# Side-chain swaps in an antibody Fv against an EexN family lipoprotein

A lone phenylalanine was the only aromatic residue in the site studied on this EexN family lipoprotein from a Neisseriaceae bacterium. The rest of the largely helical surface mixed acidic, aliphatic and other polar side chains. None of these antibodies was made or assayed, and all structures and binding effects were computed.

Target: MKGKKMKKLSFLLVICMLTACSTKEKIYSMDEFRKDEALIKKVLKECSEMSFNDQLNSTNCARADEAQSEIDLQIITGKRRK

Starting Fv: VH: QVQLVQSGAEVKKPGSSVKVSCKASGGSVNTLKLSWVRQAPGQGLEWMGWIIPLAGRKNYAQKFQGRVIITADESSNTAYMELNSLKSEDTAVYYCAKLNYYDSDDEYGSTPDPLVIWGQGTMVTVSS VL: DIVLTQTPLSLPVSLGDQASISCRSSQSPLHPNGKTYLHWYLQKPGQSPKLLIYKVSNRYSGVPDRFSGSGSGTDFTLKISRVEAEDLGVYFCSQVSFGRRTTFGAGTKLELK

This is the structural model for those sequences.
């Protein structure tokens, strides 16, 4: 009975994780944003399409904005080209 | 230290546009992050938007989106704010101000964005 | 946008008094990076605003140590330990949210009794 219960529980966990992923956004770390400028751009585009209240309550929007500000500062101070 | 000198006062009719200039000295306008802020007579401060010329980035306050254009010209070392479709409630003093980006209290040097150096202000009066 | 409510709107003082100005935000301006971008400005009569305090409690260059800022959550305070004549004017708090969107309080006029 162990294998059949483990398969059913494992299948339900996979389904729950897939549906949870579709209803709950992945929260990225600052390091993930710093290493992936395409991710910064993608998330900031998604944020620009949200209401202001949703933007204000989004950890991803705040982190992507901070990572972009770090890039801006690097450009302004000459530590990075455009 | 950078200084910001703005164009002179203007009187405008409703429906027209105004373009206020902000000339930088002691540094290049391209290396600045600049905001525009206005103050109606006897009122508080209202943020309009910012520009980072070297990074090619801008942001406008929602209230002014579609009416305001913020630009910078490296050759004249001057930033501009243009406000279109003027109304009487746009009567205000318009300031340009340099944002601070040097505060590196972490290893990545993120900015706290305070307005550290202000122009002298430009009075724009909108009346018929 | 985050609304900043300053109290009082007018603060009559005598020179040498302590002064305390409150700035309350409609929601916490704490950025997820752990920093609070809440700043204080003084606008003297006929002048442009000038920065006093940045990130809650840090005095800007040249600002006397009689000025101090404090606060957390939604409640922030500017204190002046001994008011001098050059301190008179209108004090504004401001916050910068992500997306670098700035809002200001309505101001507190510090004036002589």
């Amino acid at each position: 009975m162990k294998g059949k219960k483990m398969k059913k529980l494992s299948f339900l966990l996979v389904i729950c994780m897939l549906t949870a992923c579709s209803t709950k956004e992945k929260i990225y770390s600052m390091d993930e944003f710093r290493k992936d400028e395409a991710l910064i751009k993608k998330v900031l585009k998604e944020c620009s399409e949200m209401s202001f209240n949703d933007q204000l309550n989004s950890t991803n929007c705040a982190r992507a904005d901070e990572a972009q500000s770090e890039i801006d500062l690097q450009i302004i101070t000459g530590k990075r080209r455009k | 230290q950078v200084q910001l000198v703005q164009s002179g006062a203007e009187v405008k009719k409703p429906g027209s546009s105004v373009k206020v200039s902000c000339k930088a000295s002691g540094g290049s306008v391209n290396t600045l992050k600049l905001s525009w802020v206005r103050q109606a007579p006897g009122q508080g401060l209202e943020w309009m938007g910012w520009i980072i010329p070297l990074a090619g980035r801008k942001n406008y306050a929602q209230k002014f989106q579609g009416r305001v254009i913020i630009t910078a010209d490296e050759s004249s070392n001057t930033a501009y704010m243009e406000l279109n479709s003027l109304k009487s409630e746009d009567t205000a003093v318009y300031y340009c101000a340099k944002l601070n980006y040097y505060d590196s209290d972490d290893e990545y040097g993120s900015t706290p964005d305070p307005l550290v150096i202000w122009g002298q202000g430009t009075m724009v009066t909108v009346s018929s | 946008d985050i609304v900043l409510t300053q109290t009082p709107l007018s603060l009559p003082v005598s020179l040498g008094d302590q002064a305390s100005i409150s700035c309350r935000s409609s929601q916490s301006p704490l950025h997820p990076n752990g920093k609070t971008y809440l700043h204080w400005y003084l606008q003297k009569p006929g002048q442009s605003p000038k920065l006093l305090i940045y990130k809650v409690s840090n005095r800007y260059s040249g600002v006397p140590d009689r000025f101090s800022g404090s606060g957390s959550g939604t409640d922030f305070t500017l204190k002046i330990s001994r008011v001098e004549a050059e301190d008179l004017g209108v004090y504004f708090c401001s916050q910068v949210s992500f997306g670098r969107r700035t809002t200001f309080g309505a101001g507190t006029k510090l004036e002589l009794k």

Numbering is sequential along each chain. Antibody residues are marked VH or VL, and unmarked residues belong to the target. Each mutant was compared with the parent sequence, the best design up to that point.

## Mutant 1

VH Y108->H / VH G109->A was predicted to be advantageous and became the parent sequence. In CDR-H3, the tyrosine had rested against R34 and E70; the smaller histidine stayed against R34 and hydrogen-bonded to it. The alanine only grazed E70 and L73. An unfavorable approach of VH D106 to the similarly charged E66 also disappeared, which may have helped.

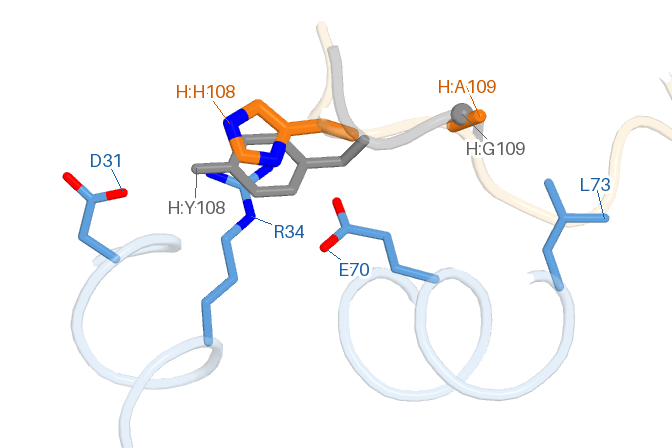
VH Y108->H / VH G109->A near R34, E70 and L73, with old side chains gray, new ones orange and target residues blue. In every panel, a dashed line is a polar contact in that particular model; only those that persist from model to model count as bonds in the text.

## Mutant 2

VH L54->F / VL Y37->S was predicted to be severely damaging, leaving no reliable binding mode. The CDR-H2 leucine had lain against I75, while the CDR-L1 tyrosine had only skimmed E66. A rigid ring may have fitted poorly beside I75, or the lost tyrosine may have supported its own loop.

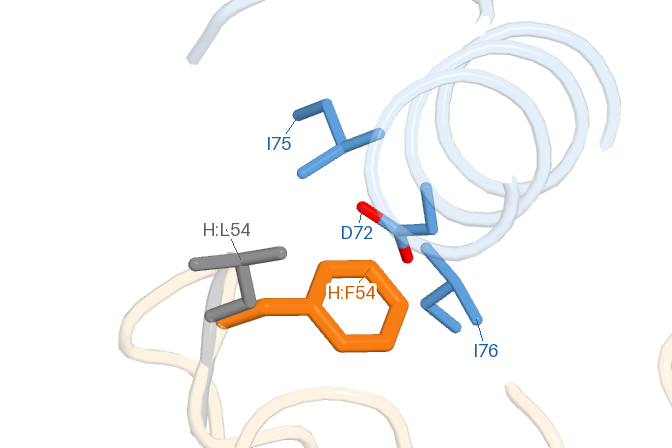
VH L54->F, superimposed on the parent pose, near D72, I75 and I76.

## Mutant 3

The double swap VH Y101->K / VL R100->K was predicted to be damaging. The tyrosine had covered L73 and I76, whereas lysine reached only I76 and brought charge to a nonpolar patch. In CDR-L3, arginine had formed salt bridges with D65 and E66, but lysine kept only the D65 bridge. VH H108 also lost R34.

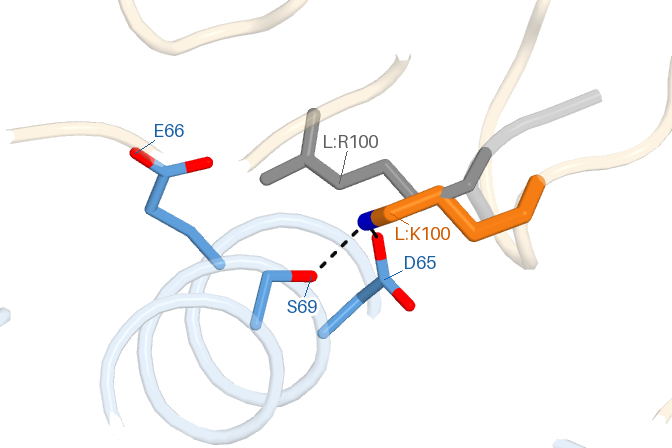
VL R100->K beside D65, E66 and S69.

## Mutant 4

For VH I52->H / VL G99->Y, the predicted effect was strongly damaging, and the Fv could not be placed with confidence. The isoleucine had contacted D72 and I76, and the glycine backbone had hydrogen-bonded to D65. Either a polar ring beside I76 or added bulk in CDR-L3 could have been responsible.

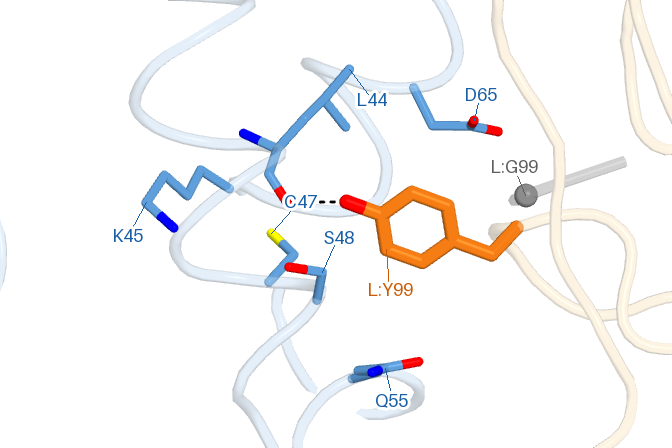
VL G99->Y with L44, Q55 and D65.

## Mutant 5

VH A109->V / VL R101->L was predicted to be damaging. Valine pressed against L73 more than alanine had, and leucine kept the arginine's contact with F52 while adding L56. These extra nonpolar contacts did not explain the setback.

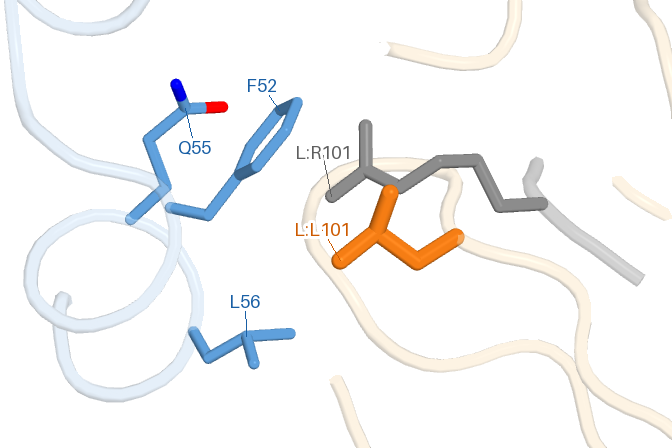
VL R101->L near F52, Q55 and L56.

## Mutant 6

Combining VL F98->K / VL G99->E was predicted to be highly damaging, with no dependable complex. The phenylalanine had nestled among Q55, L56, C61, A62 and D65. Lysine probably suited this partly nonpolar surface poorly, and glutamate may have been repelled by D65, the glycine's hydrogen-bond partner.

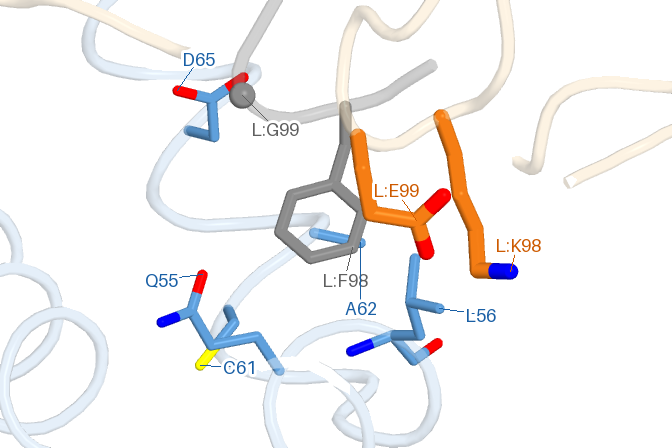
VL F98->K / VL G99->E among Q55, L56, C61, A62 and D65.

## Mutant 7

VH A109->G / VL P32->A was predicted to be tolerated, without displacing the parent sequence. Alanine met A62 and R63 just as the CDR-L1 proline had. With glycine restored, VH D106 again approached E66, suggesting that neither the VH A109 methyl nor relief of that repulsion was essential.

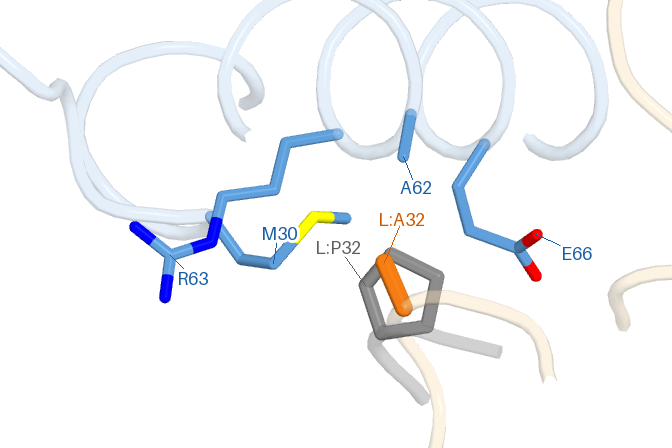
VL P32->A beside A62, R63 and E66.

## Mutant 8

The prediction for VH R57->S / VH Y101->W was damaging. Arginine had lain along Q68 and formed a salt bridge with D72, which the short, neutral serine scarcely reached. Tryptophan retained L73 and I76, so the lost bridge was a plausible cause, although VL R100 also lost its bonds to E66 and S69.

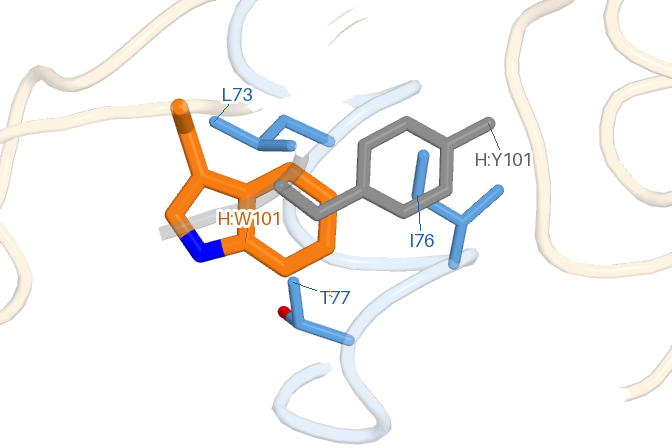
VH Y101->W near L73, I76 and T77.

## Mutant 9

VH R57->H / VL G99->V was predicted to be severely damaging and gave no credible pose. Histidine, shorter and mostly uncharged, was unlikely to replace the arginine's bridge to D72. Branched valine may also have distorted the backbone that bonded to D65.

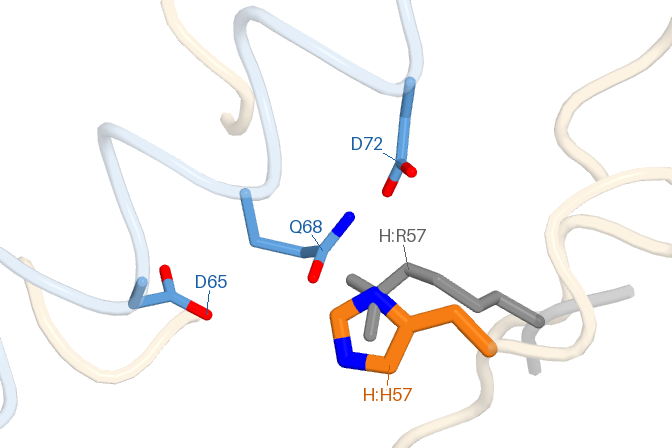
VH R57->H with D65, Q68 and D72.

## Mutant 10

VL P32->A / VL G99->N was predicted to be tolerated, and the parent sequence was retained. Alanine again preserved the proline's contacts. Asparagine kept the backbone bond to D65 and added a hydrogen bond to Q55. Glycine was thus replaceable, perhaps because asparagine readily adopts similar backbone shapes.

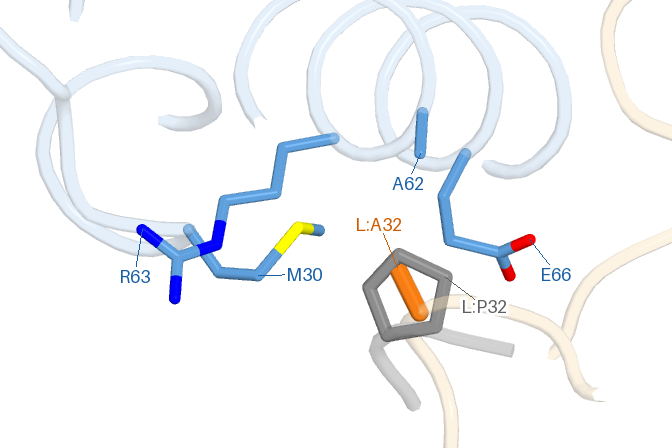
VL P32->A near A62, R63 and E66.

## Mutant 11

With VH L54->Y / VL S97->L, the modelled result was strongly damaging, and no trustworthy pose emerged. The serine had only brushed L56. A second ring replacing the leucine beside I75 hinted at a shape preference there, though the larger CDR-L3 side chain could equally have been at fault.

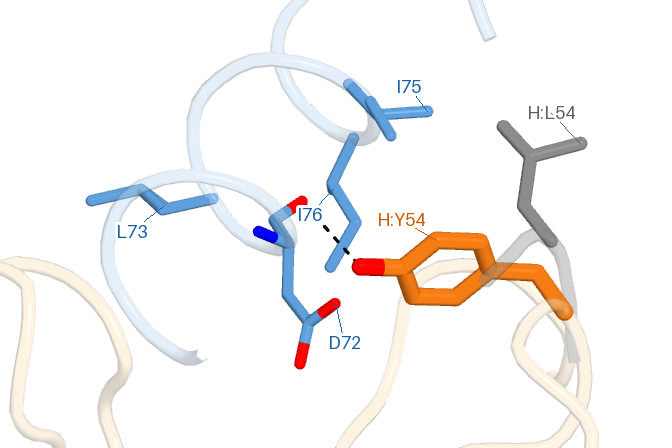
VH L54->Y near D72, L73, I75 and I76.

## Mutant 12

VH Y101->F / VL R101->Y was predicted to be advantageous and was carried forward. Phenylalanine covered L73 and I76 as before, without a hydroxyl that this nonpolar patch apparently did not need. The new tyrosine took over the contact with F52 and hydrogen-bonded to Q55. The gain came although VL R100 lost its bonds to E66 and S69, and VH H108 its bond to R34.

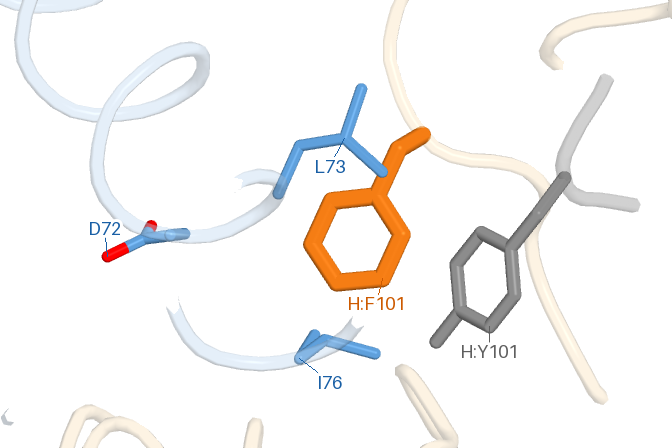
VH Y101->F beside D72, L73 and I76.

## Mutant 13

The pair VH T31->R / VH T111->Y was predicted to be advantageous, giving a new parent sequence. In CDR-H1, threonine had hardly reached I76, whereas the longer arginine hydrogen-bonded to its backbone. VH T111 had made no stable contact, but tyrosine lay across D65, E66 and S69 and hydrogen-bonded to D65. Both swaps extended the interface, so their contributions could not be separated.

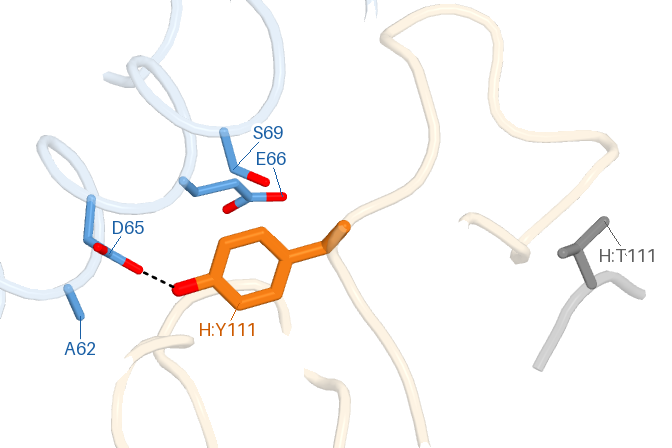
VH T111->Y with A62, D65, E66 and S69.

## Mutant 14

VL G99->A / VL R100->V was predicted to be tolerated but was not adopted. Alanine restored the backbone bond to D65, which glycine by then only grazed. Valine gave up the arginine's remaining contact with D65, perhaps at little cost because VH Y111 now covered that acidic stretch.

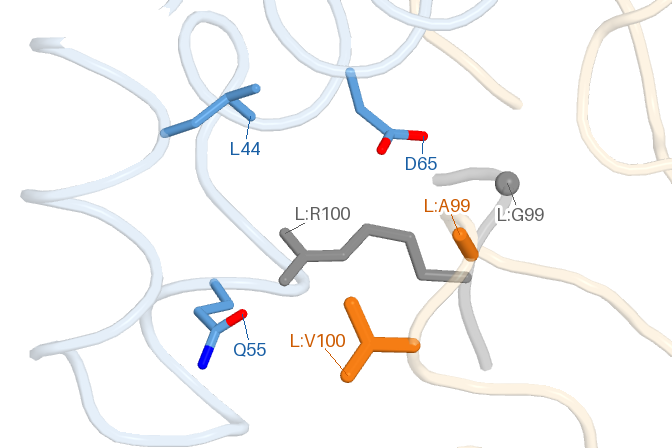
VL G99->A / VL R100->V near L44, Q55 and D65.

## Mutant 15

Predictions classed VL S97->T / VL F98->I as tolerated, leaving the parent sequence unchanged. Threonine made fuller contact with L56 than serine had. Isoleucine kept the phenylalanine's partners, Q55, L56, A62 and D65, and added C61, suggesting that nonpolar bulk mattered more here than aromaticity.

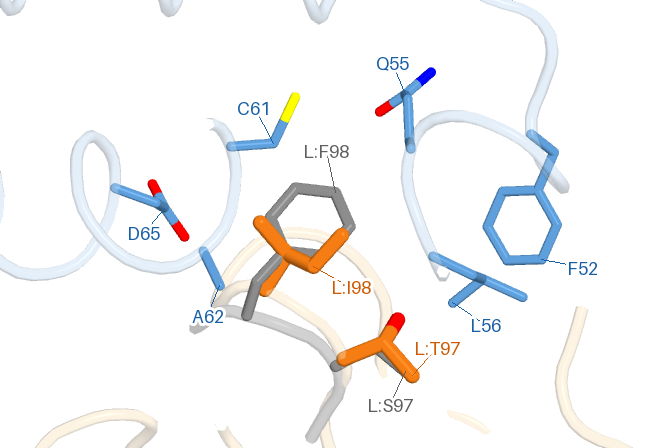
VL S97->T / VL F98->I among Q55, L56, C61, A62 and D65.

## Mutant 16

VH R57->N / VL R100->A was predicted to be severely damaging, with no convincing placement of the Fv. The arginines had engaged D72 and D65, respectively. Since a mutant lacking VL R100 had just been tolerated, losing the salt bridge to D72 was the likelier cause.

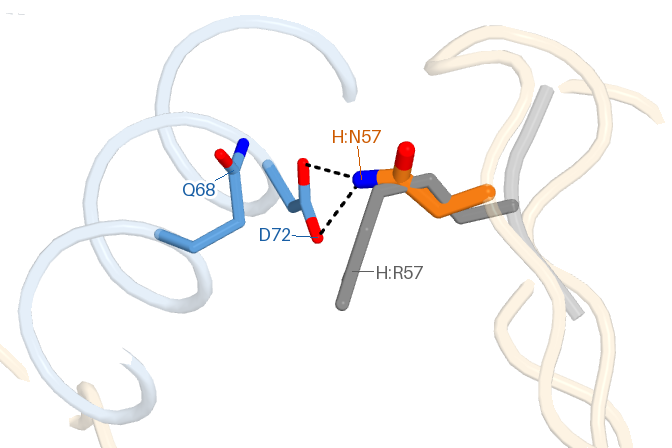
VH R57->N near Q68 and D72.

## The final design and the target's preferences

Mutant 13 was the best design, carrying VH T31->R / VH Y101->F / VH Y108->H / VH G109->A / VH T111->Y / VL R101->Y. It was predicted to be far better than the starting Fv, although its interface was modelled with only moderate confidence.

Final Fv: VH: QVQLVQSGAEVKKPGSSVKVSCKASGGSVNRLKLSWVRQAPGQGLEWMGWIIPLAGRKNYAQKFQGRVIITADESSNTAYMELNSLKSEDTAVYYCAKLNFYDSDDEHASYPDPLVIWGQGTMVTVSS VL: DIVLTQTPLSLPVSLGDQASISCRSSQSPLHPNGKTYLHWYLQKPGQSPKLLIYKVSNRYSGVPDRFSGSGSGTDFTLKISRVEAEDLGVYFCSQVSFGRYTTFGAGTKLELK

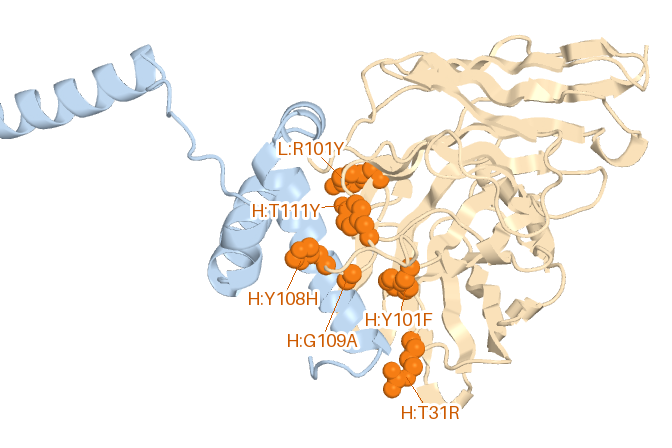
The final complex, with the target pale blue, the Fv pale orange and side chains differing from the start as orange spheres.

Because swaps came in pairs, preferences at single positions remained inferences. Around L73, I75 and I76, the predictions favored nonpolar cover from VH I52, VH L54 and VH F101, flanked by VH R57 bridging to D72 and VH R31 reaching the I76 backbone. They also favored tyrosine at VH 111 across D65 and E66, histidine at VH 108 beside R34, tyrosine at VL 101 against F52, and phenylalanine or isoleucine at VL 98 near L56 and A62.

The predictions argued against replacing VH R57, placing rings at VH 52 or VH 54, and introducing lysine at VH 101 or VL 98. At VL 99, glycine, alanine and asparagine were accommodated, whereas tyrosine, valine and glutamate appeared only in mutants predicted to be severely damaging.